# Minibinder mutations against a UBC core domain

The target was a UBC core domain-containing protein from Mesangiospermae.

Target sequence: MGSEGSSVVVPRNFRLLQELERGEKGIGDGTVSYGMDDADDIYMQSWTGTIIGPPGTVHEGRIHQLKLFCGKDYPDNPPSVRFQTRINMTCVNQETGAVEPHLFPMLANWKREHTMEDVLIQLKREMMSPQNRKLTQPPEGNEEARVDQKGLVVRCCIV

Starting binder sequence: MEWLEEYKREIIRLAGKIYGVTEEEAEEVVEEVLEEAKGFSEDDMDEVQERMMKGFIEVRKRKQ

Modelled complex:
């Protein structure tokens, strides 16, 4: 008799520490990456991700930066995801940069086993989809839309 | 519970990588926090971990 479900619920912050270490080691071929914005943030909420535009698409040669916000209910609830750089994709609100959950199945049908890495990889896959691979892109640049401090998109770390 | 021992091992290891504390220093923080959290449950685990992270940050500050 095998246990199909995990009998252990991994605490939020432990899950986020594992994600932090994985992001620091580097993911696959390095075309997606992410890191925590403030190493002293004990709530581990604010993260910045990077996606390198896939070859063979209009996104090629572009580097996209995203803000991911893991609320207190993460990973039971998905992160909020917002592009800081300008991008035209079907799942992204061009005025705010937000990845709209109802247009992005992983966020709409979130499971707690999904990670920030999974989100970034799926967004890269969406860049390669027929709907997105040829969409006319705005000029390169960071998007500076802000509403309040809770949803504030800030420039990523310089390194 | 089995996960508690695995959790302790992992957070001690990660403390070294993230906060630059030694395993001995991390173990001290973990043991102190767990002792203070008498009878903690899985529902309290996020709070317990927050205390551990505060402890790791304090140890790091002393090394500066």
């Amino acid at each position: 008799m095998g246990s199909e479900g995990s009998s252990v619920v991994v605490p939020r912050n432990f899950r986020l520490l594992q994600e932090l270490e994985r992001g620091e080691k580097g993911i696959g071929d390095g075309t997606v990456s992410y890191g925590m914005d403030d190493a002293d943030d004990i709530y581990m909420q604010s993260w910045t991700g990077t996606i390198i535009g896939p070859p063979g698409t209009v996104h090629e040669g572009r580097i996209h930066q995203l803000k991911l916000f893991c609320g207190k209910d993460y990973p039971d609830n998905p992160p909020s995801v917002r592009f800081q750089t300008r991008i035209n994709m079907t799942c992204v609100n061009q005025e705010t940069g937000a990845v709209e959950p109802h247009l992005f199945p992983m966020l709409a049908n979130w499971k707690r086993e999904h990670t920030m890495e999974d989100v970034l990889i799926q967004l890269k896959r969406e860049m390669m989809s027929p709907q997105n691979r040829k969409l006319t892109q705005p000029p390169e640049g960071n998007e500076e839309a802000r509403v309040d401090q809770k949803g504030l998109v800030v420039r990523c770390c310089i390194v | 519970m089995e996960w508690l021992e695995e959790y302790k091992r992992e957070i001690i290891r990660l403390a070294g990588k993230i906060y630059g504390v030694t395993e001995e220093e991390a173990e001290e923080v973990v043991e102190e926090v767990l002792e203070e959290a008498k009878g903690f449950s899985e529902d309290d685990m996020d709070e317990v971990q927050e205390r551990m992270m505060k402890g790791f940050i304090e140890v790091r500050k002393r090394k500066q």

Every structure and binding effect described here came from a prediction model, so each is a plausible estimate and none is a measurement.

## The middle of binder helix 3

Round 1 mutated binder methionine 53 to arginine, which was disfavored by the calculation. Neither the starting design nor the mutant could be placed reliably on the target, so no contacts were available to explain the cost of exchanging a hydrophobic side chain for a charged one. The starting design remained the parent sequence.

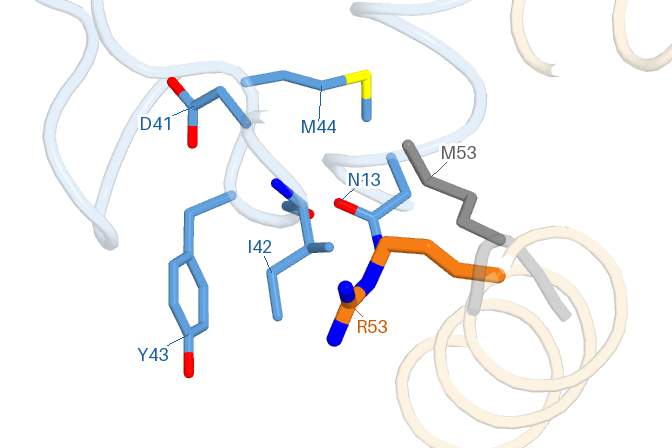
The mutation of binder methionine 53 to arginine, with the old side chain in gray, the new one in orange, and target Asn13, Asp41, Ile42, Tyr43 and Met44 in blue. Each close-up shows one of several predicted models, with close polar atoms joined by dashes; the description keeps to bonds found in a majority of the models.

In round 2, binder glutamine 49 to histidine left predicted affinity about the same. The binding position was uncertain with either polar side chain, so the comparison said little about what this site needed. Gln49 was retained.

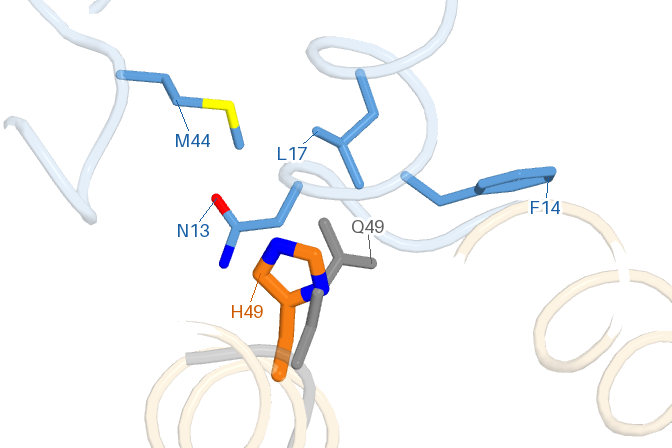
Binder glutamine 49 to histidine, shown with target Asn13, Phe14, Leu17 and Met44.

## Binder helices 1 and 2

Round 3 changed binder glutamate 2 to lysine and gave a large predicted gain. The binder now settled into a defined position, with Lys2, at the start of helix 1, lying against Val8 near the target's N-terminus. The hydrocarbon stem of lysine can pack on a valine while its charged tip stays in water. That small contact hardly explained so large an effect, and the charge reversal may also have mattered. The Lys2 design became the parent sequence.

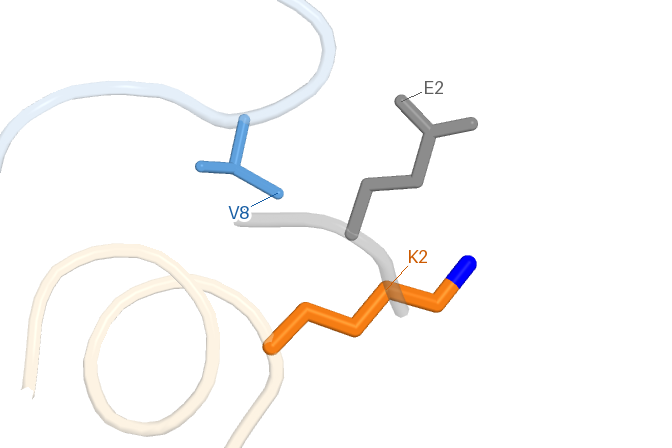
Binder glutamate 2 to lysine beside target Val8, with the old binder superimposed on the new pose.

With binder leucine 14 to phenylalanine in round 4, predicted affinity decreased sharply. Leu14, in helix 1, had packed against Phe14, Leu17 and Glu21 on a helix of the target, whereas the mutant had no reliable placement. Both side chains are hydrophobic, so the likely problem was shape: a larger, rigid ring may not have fitted where the branched leucine did. The mutation was discarded.

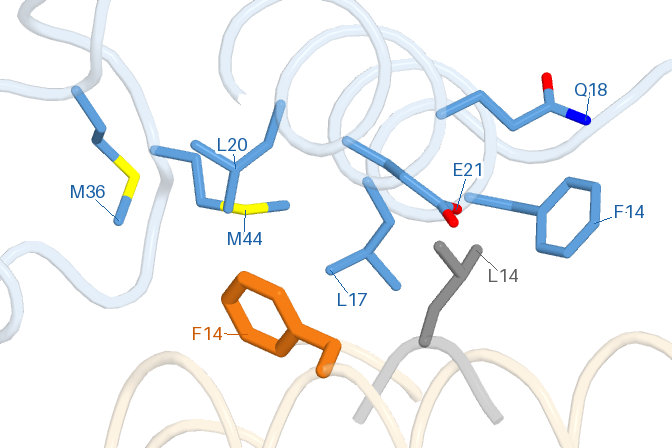
Binder leucine 14 to phenylalanine, with target residues including Phe14, Leu17, Gln18, Leu20 and Glu21.

Round 5 tested binder lysine 2 to serine, and the modelled interaction got weaker. The short serine lost the contact with target Val8. Binder Trp3 also came away from target Pro11, and binder Tyr7 moved from target Val8 and Val10 to Pro11. Binder Gln49 gained packing and a backbone hydrogen bond with target Phe14, evidently without making up the difference. Since both serine and glutamate fared worse than lysine, removing the negative charge was apparently not the whole benefit, and lysine's reach or positive charge probably contributed. Lys2 stayed.

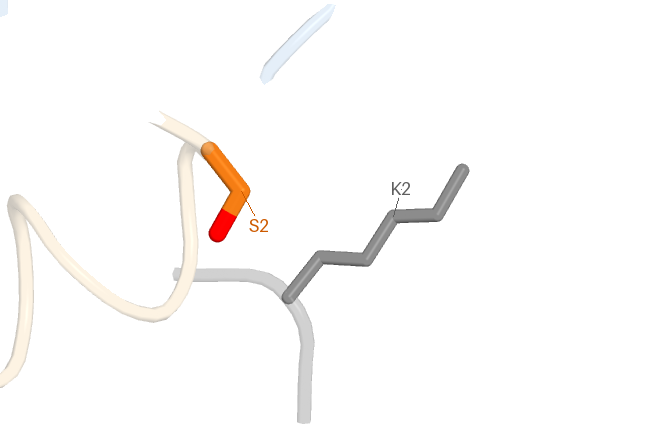
Binder lysine 2 to serine, with the old binder superimposed on the new pose and no target residue near enough to draw.

In round 6, binder glutamate 10 to isoleucine produced a predicted loss. Glu10, in helix 1, had packed on target Phe14 while sitting close to the like charge of target Glu21. Isoleucine removed that pairing and touched target Phe14, Leu17 and Glu21, but the binder shifted. Binder Tyr7 left target Val8 and Val10 for Leu17, and binder Ile11 lost target Phe14. New contacts from binder Trp3 to target Val10 and from binder Glu6 to target Phe14 came with the move. A locally attractive substitution seemed to have disturbed the wider fit, and it was not kept.

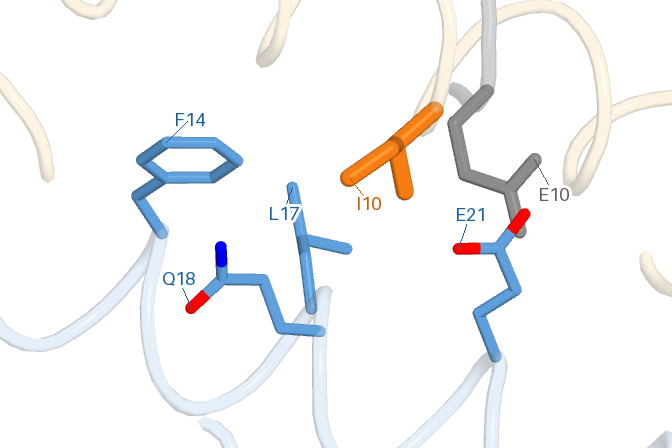
Binder glutamate 10 to isoleucine near target Phe14, Leu17, Gln18 and Glu21, with the old binder superimposed on the new pose.

Binder tryptophan 3 to tyrosine, the mutation in round 7, was disfavored by the calculation. Near the start of helix 1, Trp3 had rested on target Val8 and Pro11, and tyrosine kept only the proline. Losing the valine contact, or bringing a hydroxyl group to this nonpolar stretch of the target, could have accounted for the result. The parent sequence was unchanged.

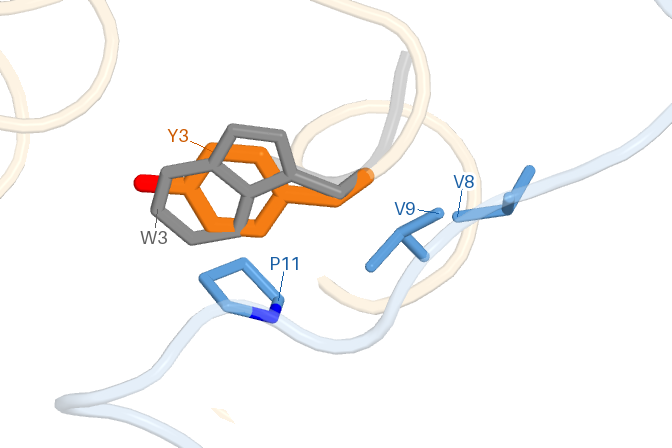
Binder tryptophan 3 to tyrosine, alongside target Val8, Val9 and Pro11.

Round 8 took binder valine 30 to alanine, and predicted affinity decreased. This helix 2 position had no consistent contact with the target in either form. The only difference at the interface was that binder Glu10 no longer sat near target Glu21, which did not explain a loss. Valine may have helped to brace the binder's own helices, and it was retained.

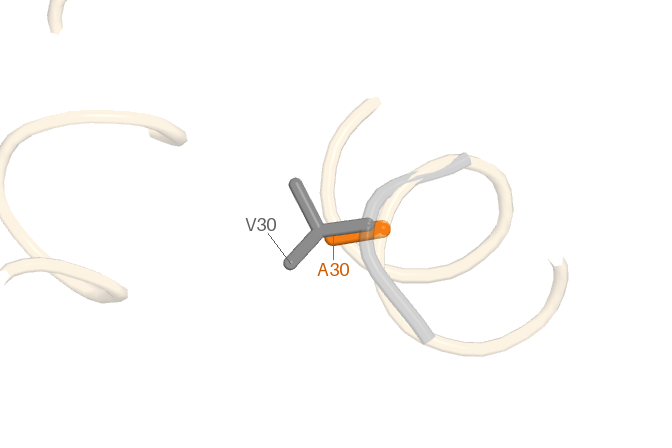
Binder valine 30 to alanine, with no target residue close enough to appear.

In round 9, binder glutamate 10 to arginine brought a large predicted loss. On charge alone, arginine might have turned the repulsion from target Glu21 into a salt bridge. Instead the binder no longer had a dependable position, leaving no contacts to interpret. One possibility was that Glu10 steadied helix 1 by pairing with nearby basic residues such as binder Arg13, which neither arginine nor isoleucine could do. Glu10 was kept.

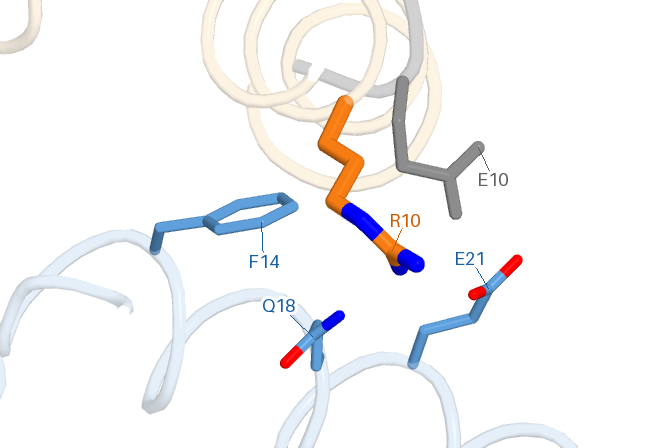
Binder glutamate 10 to arginine near target Phe14, Gln18 and Glu21, with the mutant superimposed on the earlier design's pose.

Round 10 mutated binder tryptophan 3 to phenylalanine, and the modelled interaction got stronger. Phe3 preserved the packing on target Val8 and Pro11 and added Val10, which binder Tyr7 stopped touching. Phenylalanine had now done better than tryptophan, and tyrosine worse, suggesting that these valines and proline suited a compact ring with no polar group. Phe3 joined Lys2 in the parent sequence.

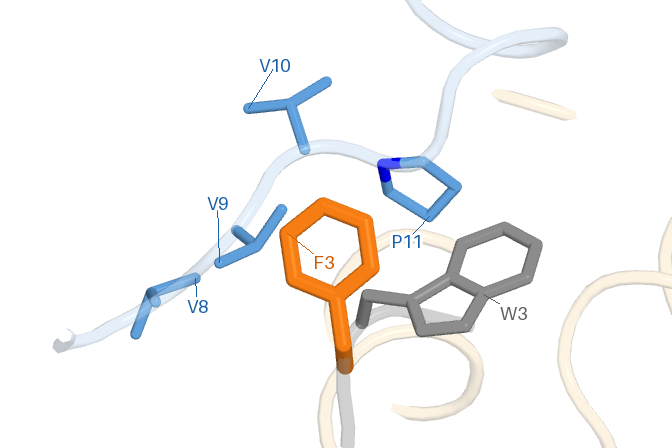
Binder tryptophan 3 to phenylalanine, with target Val8, Val9, Val10 and Pro11.

## Across binder helices 3 and 1

For binder methionine 45 to alanine in round 11, the outcome was a predicted loss. Both residues, early in helix 3, touched target Pro11, and the lost contacts lay elsewhere. Binder Tyr19 left target Leu17, binder Glu50 left target Ile42, and binder Gln49 lost its hydrogen bond to the backbone of target Arg12. In this parent sequence, the longer side chain may have helped to seat the binder as a whole. Met45 was retained.

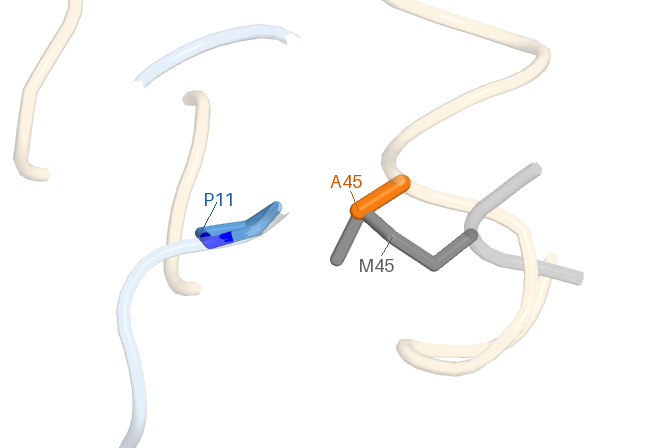
Binder methionine 45 to alanine, next to target Pro11.

Round 12 changed binder tyrosine 7 to asparagine, which was favored by the calculation. By this stage Tyr7, in helix 1, only grazed target Phe14, and Asn7 made no lasting contact with the target. No new interaction accounted for the improvement. With binder Phe3 covering target Val10, the bulky tyrosine may have become dispensable or even awkward. Asn7 was carried forward with Lys2 and Phe3.

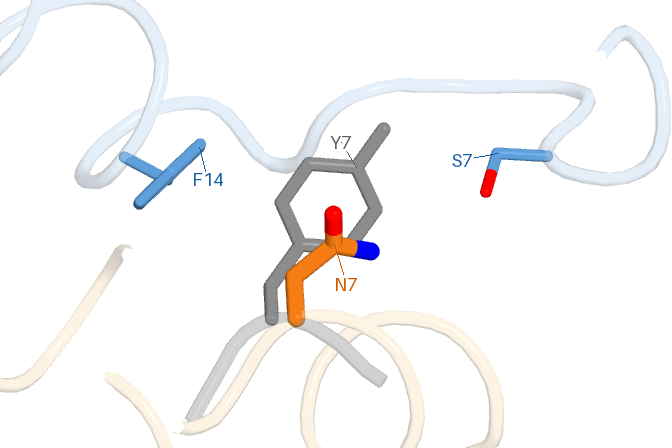
Binder tyrosine 7 to asparagine, shown with target Ser7 and Phe14.

Predicted affinity decreased in round 13, when binder methionine 53 was mutated to alanine. From the middle of helix 3, Met53 had reached both Asn13 and Leu17 on the target helix and Ile42 and Met44 on a target loop. Alanine touched only Ile42. Binder Glu10 also moved away from target Glu21, with no evident compensation. The site appeared to need a long, flexible, nonpolar side chain to span the two surfaces, a reading also consistent with the arginine result in round 1. Met53 stayed.

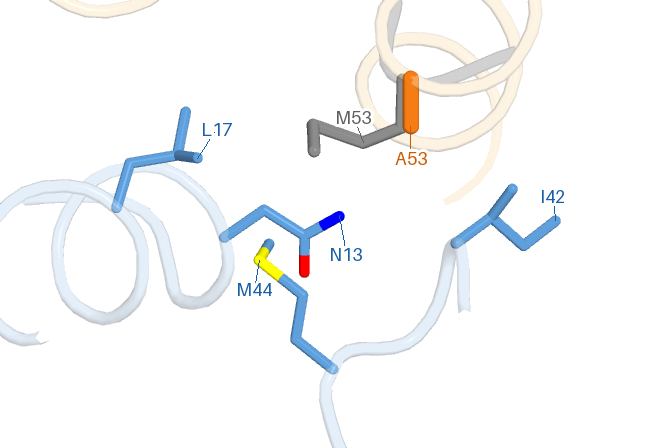
Binder methionine 53 to alanine, among target Asn13, Leu17, Ile42 and Met44.

Round 14 repeated binder methionine 45 to alanine, now with Asn7 present, and predicted affinity was essentially unchanged. Alanine again touched target Pro11. Packing was lost between binder Lys17 and target Glu21, binder Tyr19 and target Leu17, and binder Gln49 and target Pro11. This time, however, binder Asn7 met target Phe14, binder Leu14 met target Leu17, and binder Asp46 formed a hydrogen bond to the backbone of target Arg12. These gains may have offset the losses, so the value of Met45 seemed to depend on the surrounding sequence. The mutation was not adopted.

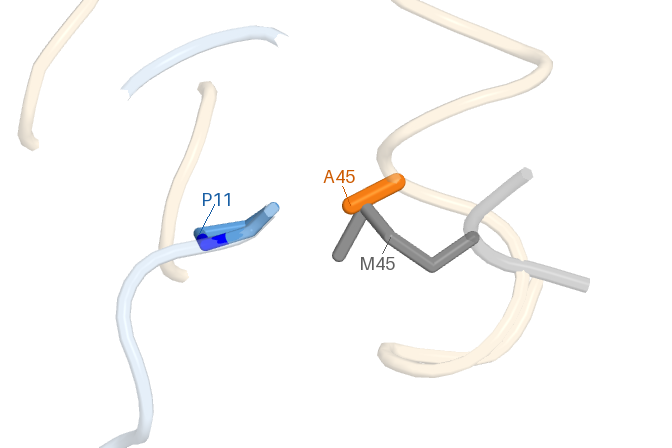
Binder methionine 45 to alanine in the Asn7 background, with target Pro11.

In round 15, binder aspartate 44 to phenylalanine gave neither a clear predicted gain nor a clear loss. Neither side chain engaged the target consistently from this helix 3 position, although binder Met53 lost its contact with target Met44 in the mutant. The added hydrophobic ring apparently had no target surface to cover. The parent sequence kept Asp44.

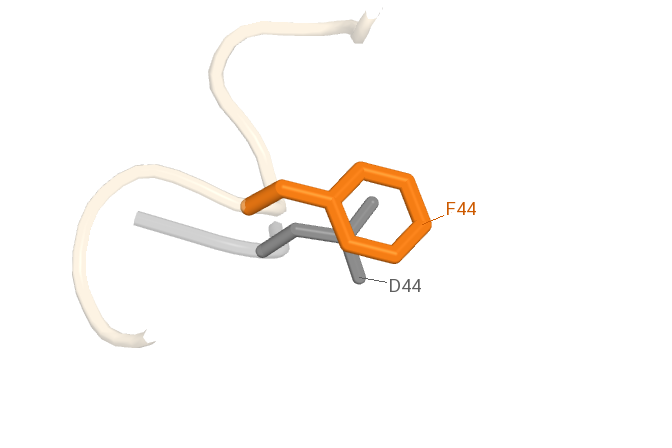
Binder aspartate 44 to phenylalanine, with no target residue within drawing range.

Round 16 mutated binder lysine 17 to leucine, and the modelled interaction weakened. Lys17, late in helix 1, had both packed against target Glu21 and formed a salt bridge with it, despite the nearby positive charge of target Lys25. Leucine kept the packing alone. The salt bridge was probably worth more than relief from the like charge, and Lys17 was retained.

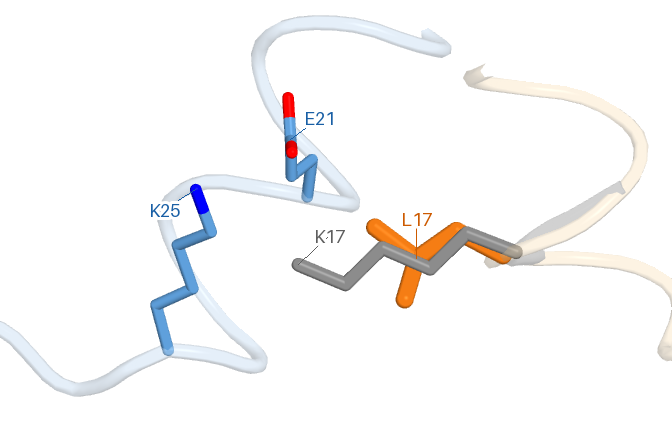
Binder lysine 17 to leucine, beside target Glu21 and Lys25.

## The interface as a whole

The best design was the one from round 12, carrying glutamate 2 to lysine, tryptophan 3 to phenylalanine and tyrosine 7 to asparagine. It showed a large predicted gain over the starting design and had a confidently modelled interface.

Final binder sequence: MKFLEENKREIIRLAGKIYGVTEEEAEEVVEEVLEEAKGFSEDDMDEVQERMMKGFIEVRKRKQ

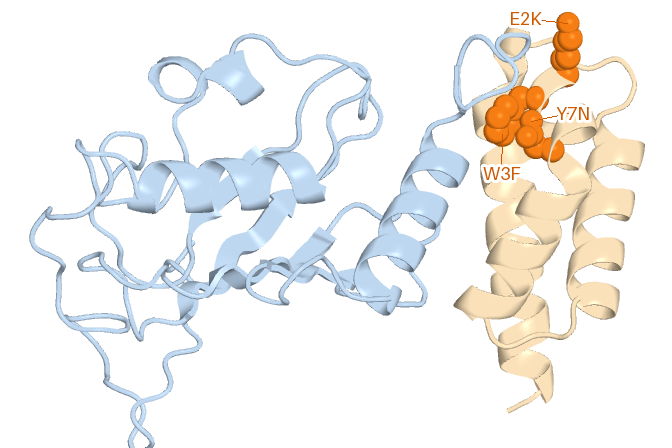
The whole final complex, with the target in pale blue, the binder in pale orange, and the side chains that differ from the start as orange spheres.

The predictions favored a binder that covered the target's nonpolar surface with closely fitting side chains. In helix 1, Phe3 lay on target Val10, Pro11 and Phe14, and a plain aromatic ring was preferred there to tyrosine or tryptophan. Binder Ile11 and Leu14 packed on target Phe14, with leucine strongly preferred to phenylalanine at binder position 14. In helix 3, the calculation favored the long, nonpolar Met53 for joining target Asn13 and Leu17 to Ile42 and Met44. Binder Ile18 and Tyr19 added packing on target Leu17, and binder Ile57 on target Ile42, though these positions were never varied.

Around that core, the modelled interface paired basic binder residues with the target's acids: Arg13 and Lys17 with Glu21, and Arg60 and Lys61 with Asp40. Of these, only Lys17 was tested, and its charge appeared useful. Binder Gln49 supplied hydrogen bonds to the backbone of target Arg12 and Asn13, and binder Glu50 to target Tyr43. The predictions also favored binder Lys2, Asn7 and Val30, although none made a steady target contact in the final model.

The calculations argued against adding bulk at binder position 14, shortening Met53, giving up the Lys17 salt bridge, or replacing Glu10 with isoleucine or arginine merely because it sat near a like charge. Trimming binder Met45 was at best neutral, and a hydrophobic ring at binder position 44, away from the target, brought no predicted benefit.